Substitutions in a minibinder against a DUF2325 domain-containing protein

The target is a DUF2325 domain-containing protein from Rhodocyclales.

Target sequence: MSVLIVGGDRVEAIRQALIKMTSDSGSLRVEHWPGRKAADARRSVSPGTRAIVFVCRHLSHPLMLNVRRQADSLGVPVVYCRRTAPGWQAELEGLRGRLFS

Starting binder sequence: PPDARRLDREFERDFFAYLENNPQDYSDGPPDEPGNAPPLSPEQLATLDRFQERTGNEIGLDFREIARQRPGKSLDDILYLIWLVILDLARAQ

Modelled complex:
Amino acid sequence: MSVLIVGGDRVEAIRQALIKMTSDSGSLRVEHWPGRKAADARRSVSPGTRAIVFVCRHLSHPLMLNVRRQADSLGVPVVYCRRTAPGWQAELEGLRGRLFS
Amino acid sequence: PPDARRLDREFERDFFAYLENNPQDYSDGPPDEPGNAPPLSPEQLATLDRFQERTGNEIGLDFREIARQRPGKSLDDILYLIWLVILDLARAQ
Repeated sequence: MSVLIVGGDRVEAIRQALIKMTSDSGSLRVEHWPGRKAADARRSVSPGTRAIVFVCRHLSHPLMLNVRRQADSLGVPVVYCRRTAPGWQAELEGLRGRLFS
Repeated sequence: PPDARRLDREFERDFFAYLENNPQDYSDGPPDEPGNAPPLSPEQLATLDRFQERTGNEIGLDFREIARQRPGKSLDDILYLIWLVILDLARAQ
């Protein structure tokens, strides 16, 4: 399964938390779109994506709009992380229920 | 008591509709840091008041006060900050 992280500069802590969250269900691939280029706002979300995590402190509005629209079309759950570590762990826990339900 | 999850979905829908009608906004930095935008115009304040009536009044937030606390932020950034506050309230429920 794969999860897409959108926004943020440094997401390694979030990546590792996602990997730990799903360690018993097989390998998790984590893709990250930092969104620093205008072309990023037109990227297509992979159909194999199972969830999307927005890192809200460093998130361009056009990229957020584009990815949110695709998430709705694909039926993919979305989580918004507003806090830095360790505060984002509670925000990510809600994603656990959506990934395994 | 207000249903913060419903209000979050409704504000999100309205915010994305607003962004579709104003597609040029790239954030120049973190939304919680000072910016250099001019004060909101009367038309922009009227727009903010429409968001207040649909959502802010029900959850007890004062959107003009949030905007006043963020001098130099564009309307787009102010709405984004409000949306993040509403998300936090919805997740607390």

Every structure and binding outcome here comes from computation, not from experiment.

1. The first variant changes Asp76 to Ala and Arg91 to Val in the binder's fourth helix, where the old residues only graze target His61 and Glu91, respectively. It is predicted to bind far more tightly and becomes the parent, the best design so far and the base for further substitutions. Ala76 still grazes His61 and Val91 has no lasting contact, so the contacts do not explain the gain.

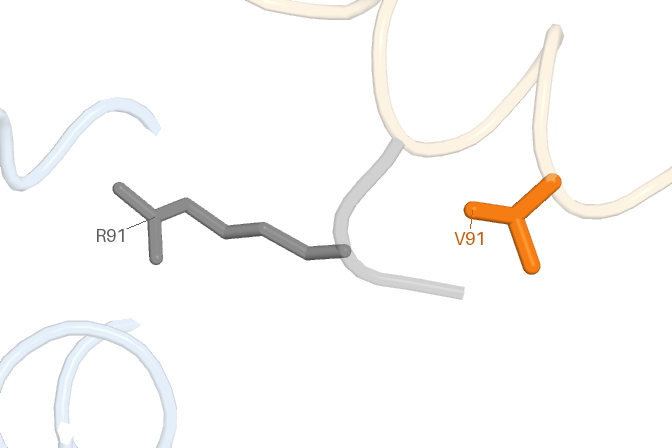
Arg91 to Val, with the old binder overlaid on the new pose: old side chain gray, new orange, and no target residue (blue in other close-ups) near enough to draw. Here and below, any dashes link polar atoms that lie close in one sampled model; the discussion ignores those that don't recur across predictions.

2. Next come binder Tyr80 to Phe and Trp83 to Phe. The tyrosine lies against target Cys56, His61 and Met64, hydrogen bonding to the Cys56 backbone. The tryptophan touches target Cys56, Met64, Tyr80 and Arg82, with a backbone hydrogen bond to the last. The pair is predicted to be neutral, and the parent stays. Both bonds vanish and Phe83 touches only target Tyr80, but new polar contacts from binder Glu12 and Asp88 may compensate.

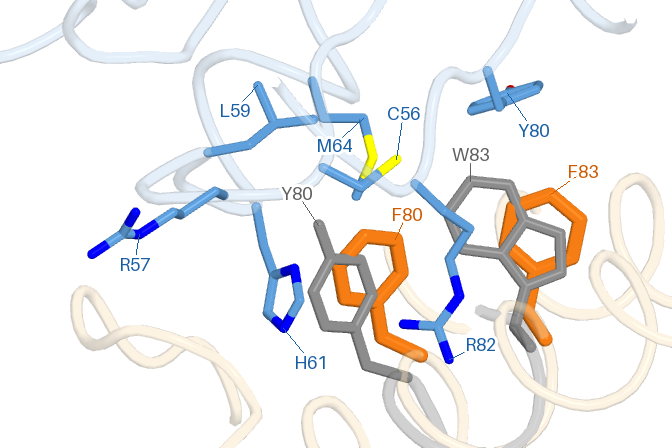
Binder Tyr80 to Phe and Trp83 to Phe, with target Cys56, His61, Met64, Tyr80 and Arg82.

3. We now change Ala76 to Ser and Leu84 to Thr. The alanine brushes target His61, and the leucine rests on target Arg57 and Arg82. The calculation strongly disfavors this variant. It yields no reliable pose, so we can only suspect that small polar side chains suit this helix face poorly.

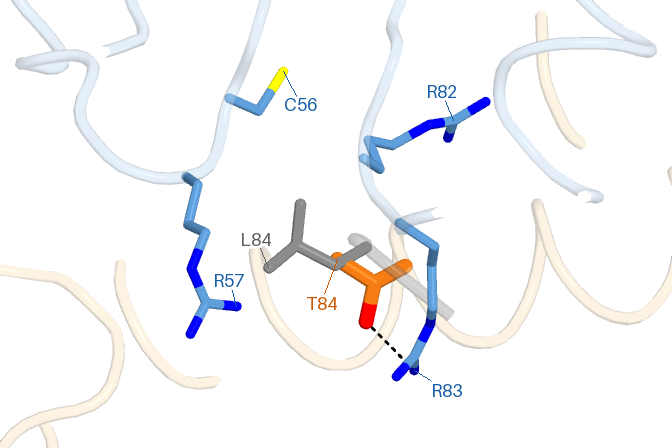
Leu84 to Thr, with target Cys56, Arg57, Arg82 and Arg83.

4. In the binder's first helix, we take Leu19 to Arg and Glu20 to Tyr. Both old residues contact target Leu65; the leucine also meets target His61, and the glutamate pairs with target Arg69. Binding is predicted to be much weaker. The binder cannot be placed with confidence, perhaps because a hydrophobic contact and a salt bridge are disturbed together.

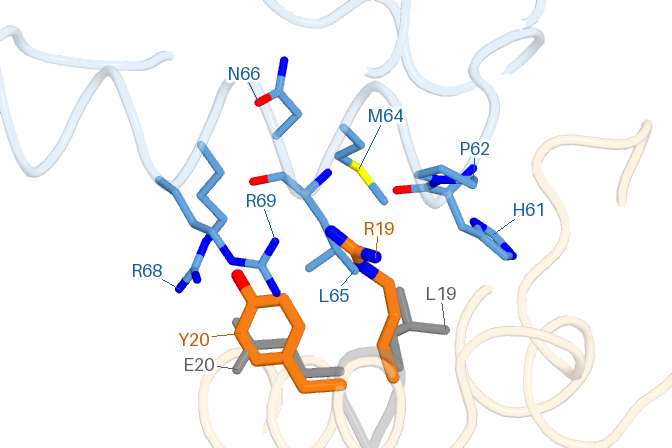
Leu19 to Arg and Glu20 to Tyr, overlaid on the parent's pose, with target His61, Leu65, Arg68 and Arg69.

5. This variant combines Leu19 to Ala with Trp83 to Arg. The leucine covers target His61 and Leu65, while the tryptophan spans target Cys56, Met64, Tyr80 and Arg82. The pair is predicted to be highly deleterious. No dependable pose emerges; lost hydrophobic bulk or a positive charge near Arg82 could be responsible.

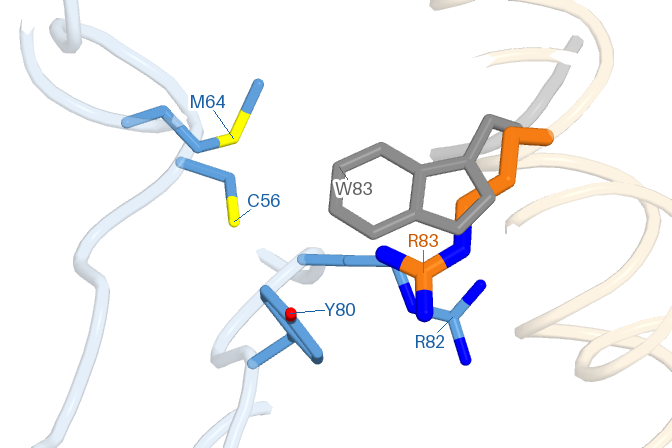
Trp83 to Arg, overlaid on the parent's pose, with target Cys56, Met64, Tyr80 and Arg82.

6. Now we change Phe15 to Tyr and Trp83 to Phe. Phe15, in the first helix, hardly reaches target Met64, while Trp83 has the broad contacts just described. The calculation strongly favors this variant, making it the parent. Tyr15 lies against target His61 and Met64 and hydrogen bonds to the histidine, and Phe83 touches only target Tyr80. Binder Glu12 gains a hydrogen bond to that tyrosine, and binder Arg5 pairs with target Glu91, though other salt bridges are lost. The added hydroxyl plausibly helps, but neither substitution is tested alone.

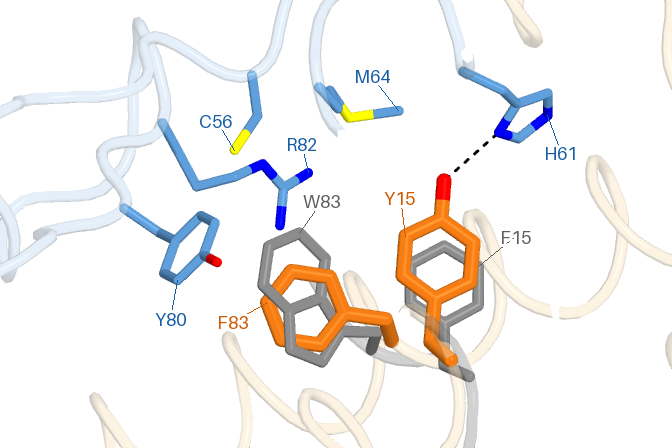
Phe15 to Tyr and Trp83 to Phe, with target Cys56, His61, Met64, Tyr80 and Arg82.

7. Here the substitutions are Tyr26 to Phe and Asp77 to Lys. Tyr26, in a loop, rests on target His61 and Pro62, and Asp77 hydrogen bonds to His61 from the fourth helix. The variant is predicted to bind more weakly. Phe26 adds contact with target Leu65, but Lys77 only skims the histidine, so the missing hydrogen bond is a likely cost.

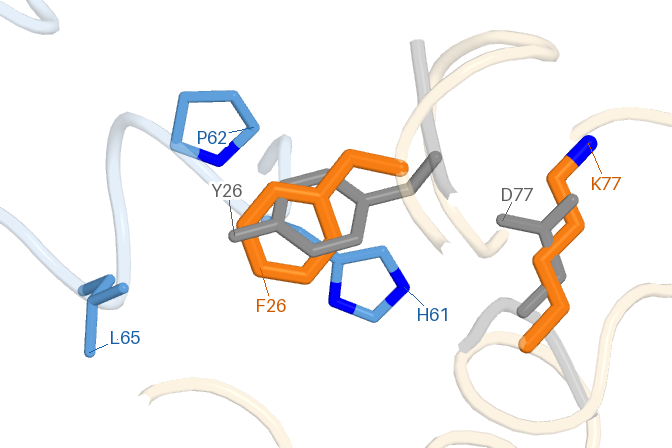
Tyr26 to Phe and Asp77 to Lys, with target His61, Pro62 and Leu65.

8. We turn to Pro30 to Ala and Leu87 to Asp. The loop proline brushes target His58, Leu59 and Ser60; the fourth-helix leucine sits against target Tyr80 and Arg82. Together they are predicted to diminish binding greatly. Ala30 has no stable contact. Asp87 pairs with target Arg83, but leaves the tyrosine and lies near target Glu91, so repulsion and lost packing probably outweigh that bridge.

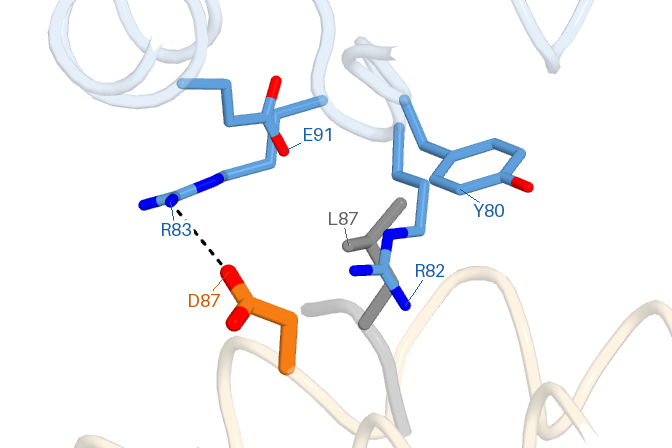
Leu87 to Asp, with target Tyr80, Arg82, Arg83 and Glu91.

9. Pro30 to Asp comes with Phe83 to Met. The proline skims target His58 through Ser60, and the phenylalanine meets target Tyr80. This variant is heavily disfavored by the calculation. Without a trustworthy pose the cause is uncertain, though flexible methionine may replace an aromatic ring poorly.

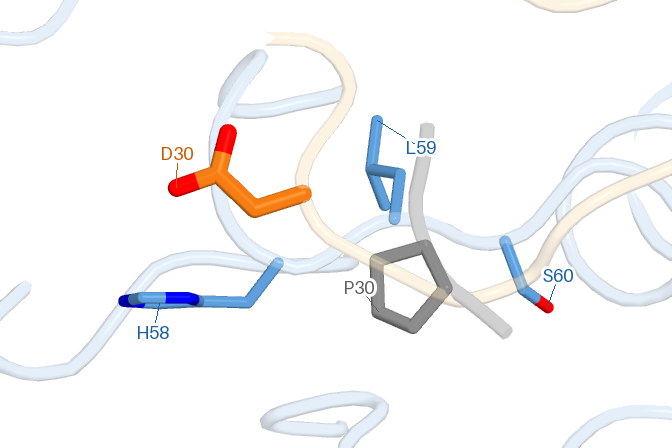
Pro30 to Asp, overlaid on the parent's pose, with target His58, Leu59 and Ser60.

10. Consider Glu12 to Asp with Asp32 to Leu. From the first helix, Glu12 forms a salt bridge with target Arg68 and both touches and hydrogen bonds to target Tyr80; the loop's Asp32 grazes target His58. Much weaker binding is predicted. Asp12 keeps the bridge but seems too short to reach the tyrosine, while Leu32 just brushes target Cys56. Binder Arg5 also loses its salt bridge.

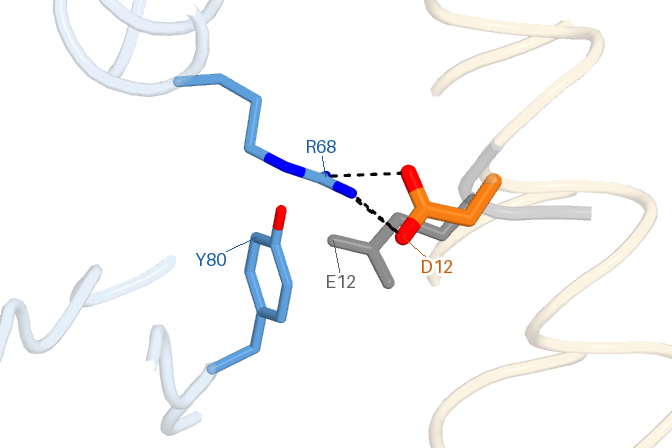
Glu12 to Asp, with target Arg68 and Tyr80.

11. We next change binder Asp8 to Phe and Tyr80 to Phe. The first-helix aspartate has no persistent contact, and the tyrosine lies on target His61 and Met64. The pair is predicted to boost binding and is carried forward. Phe8 reaches target Tyr80, while Phe80 keeps the old packing. The new aromatic contact is the likelier source of the gain, although it is not isolated.

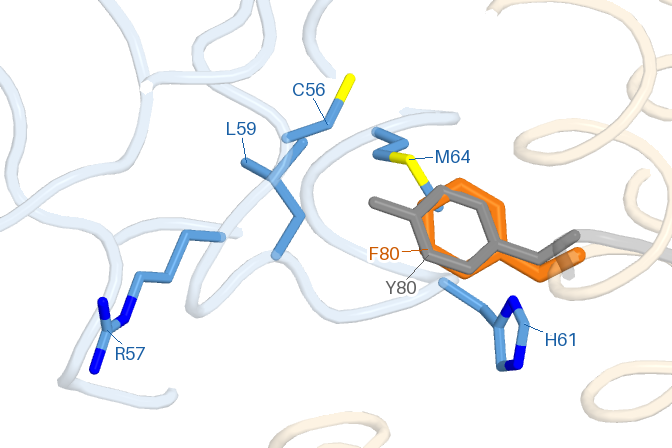
Binder Tyr80 to Phe, with target Cys56, Arg57, Leu59, His61 and Met64.

12. Pro30 to Asp returns, now with Leu84 to Ile. In this parent, the proline grazes target Ser60 and the leucine contacts target Cys56 and Arg82. Predicted binding is essentially unchanged, so the parent stands. Asp30 hydrogen bonds to target His58, and Ile84 preserves the leucine's contacts. This tolerance suggests that Met83 is the main problem in variant 9.

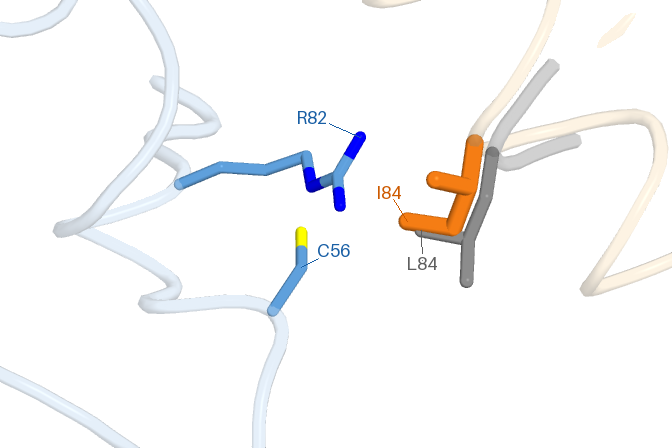
Leu84 to Ile, with target Cys56 and Arg82.

13. This variant has Gly29 to His and Val91 to Trp. The loop glycine lightly touches target Ser60, and the valine now rests on target Gly87. The calculation is indifferent, and neither is kept. His29 remains marginal and Trp91 shifts to target Glu91, suggesting spare room at the interface's edges.

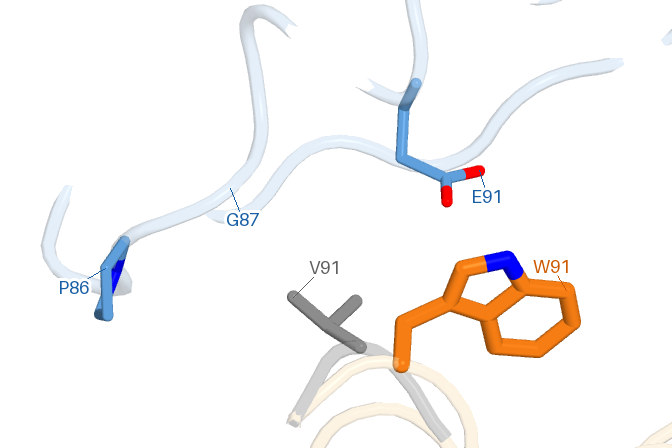
Val91 to Trp, with target Pro86, Gly87 and Glu91.

14. Next are Leu19 to Thr and Asp77 to Asn. The leucine covers target His61 and Leu65, and the aspartate hydrogen bonds to His61. The combination is predicted to be strongly deleterious. Thr19 scarcely reaches Leu65 and Asn77 scarcely reaches His61, so a looser hold on the histidine from both positions is a plausible cause.

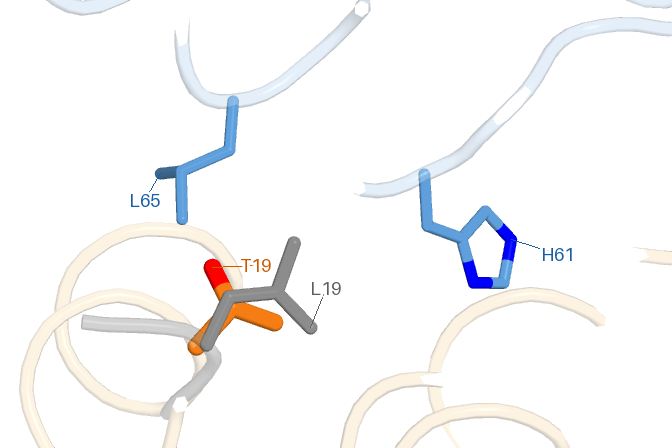
Leu19 to Thr, with target His61 and Leu65.

15. We pair Tyr26 to Ser with Val91 to Ile. The tyrosine contacts target His61 and Pro62, and the valine contacts target Gly87. The effect is predicted to be neutral, leaving the parent in place. Ser26 retains Pro62 and Ile91 adds target Glu91, so the ring at position 26 appears dispensable, unless the two effects cancel.

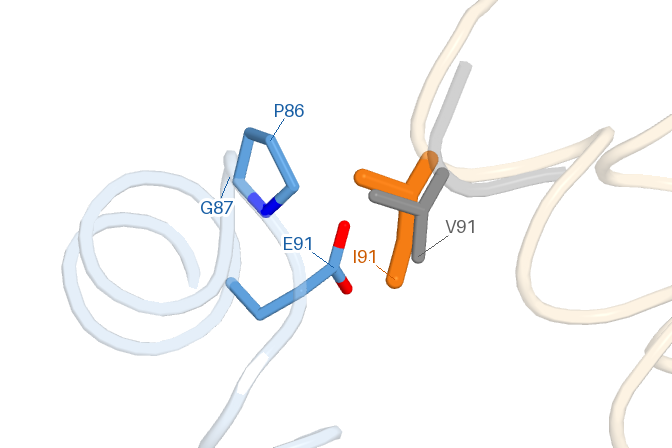
Val91 to Ile, with target Pro86, Gly87 and Glu91.

16. Now take Asp32 to Pro and Ala76 to Tyr. The aspartate brushes target His58, and the alanine now sits against target His61. This variant is predicted to bind far more weakly. Pro32 makes no lasting contact, and Tyr76 still meets His61, but binder Asp77 loses its hydrogen bond there. The larger ring may crowd the site, or proline may distort the loop.

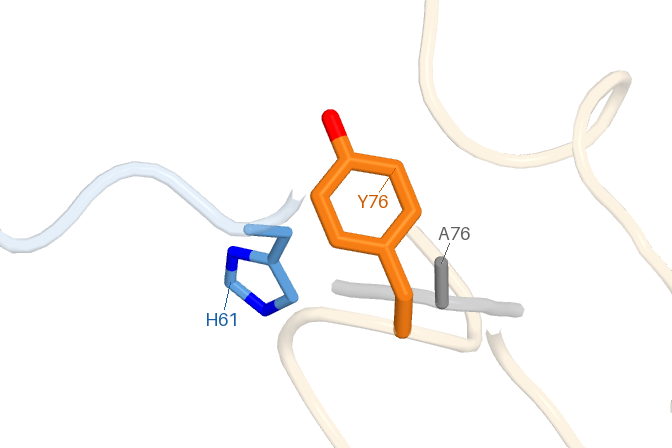
Ala76 to Tyr, with target His61.

17. Here we change Glu12 to Asn and Leu84 to Trp. The glutamate engages target Arg68 and Tyr80, and the leucine lies on target Cys56 and Arg82. The calculation disfavors the pair. Trp84 additionally reaches target Leu59, Tyr80 and Cys81, while Asn12 hydrogen bonds to both old partners but loses the salt bridge. The broader packing apparently cannot replace that charge, or is itself a poor fit.

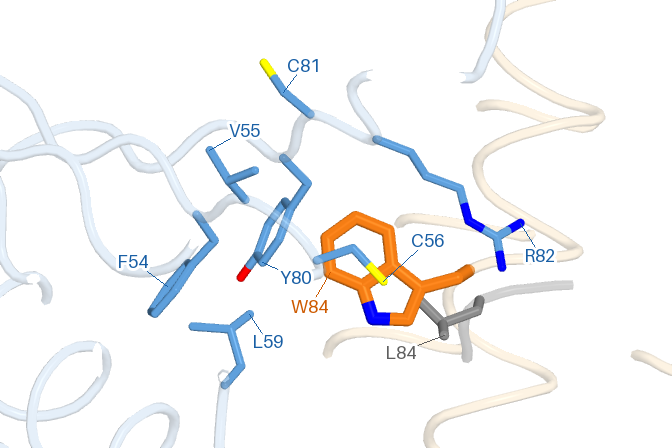
Leu84 to Trp, with target Cys56, Leu59, Tyr80, Cys81 and Arg82.

18. Arg5 to Pro accompanies Leu19 to Arg in the first helix. Arg5 pairs with target Glu91, and Leu19 covers target His61 and Leu65. These substitutions are predicted to diminish binding. Pro5 loses the salt bridge. Arg19 keeps Leu65 and hydrogen bonds to His61, but binder Tyr15 and Ala76 lose contact with that histidine, suggesting that the arginine displaces better partners.

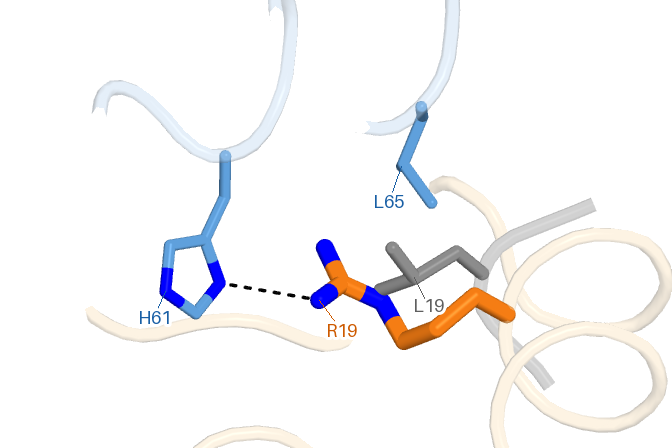
Leu19 to Arg, with target His61 and Leu65.

The best design overall is variant 11, which carries Asp8 to Phe, Phe15 to Tyr, Asp76 to Ala, Tyr80 to Phe, Trp83 to Phe and Arg91 to Val. Its interface is modelled with confidence, and it is predicted to bind far more tightly than the start.

Final sequence: PPDARRLFREFERDYFAYLENNPQDYSDGPPDEPGNAPPLSPEQLATLDRFQERTGNEIGLDFREIARQRPGKSLADILFLIFLVILDLAVAQ

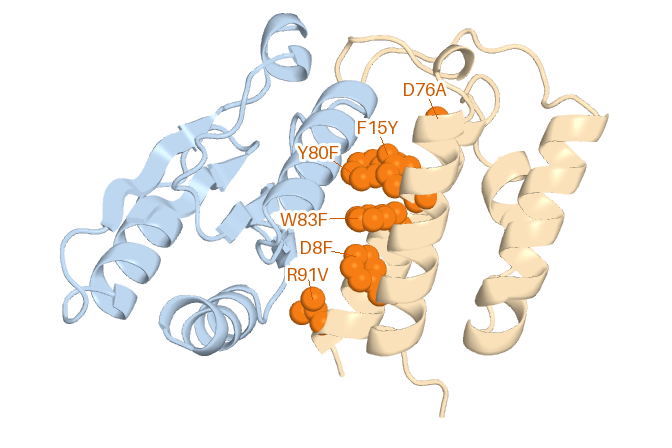
The final complex, with the target pale blue, the binder pale orange and side chains that differ from the start as orange spheres.

So what does this target want? The predictions favor a binder that surrounds target His61 and covers neighboring Met64 and Leu65. Binder Tyr15 and Asp77 supply hydrogen bonds, Phe16, Leu19 and Phe80 supply hydrophobic surface, and Ala76 stays small. Around target Tyr80 and Arg82, they favor aromatic rings at binder positions 8 and 83 and leucine-sized hydrophobic side chains at 84 and 87. Binder Glu12 has the length and charge to engage both target Arg68 and Tyr80, while binder Arg5, Glu20 and Asp88 pair with target Glu91, Arg69 and Arg82, respectively.

Binder positions 26, 29, 30 and 91 appear more tolerant. The predictions disfavor variants that replace binder Glu12, Leu19, Asp32 or Asp77, enlarge Ala76, remove the ring at 83 or put an acid at 87. Because the substitutions come in pairs, each of these single-position preferences remains an inference.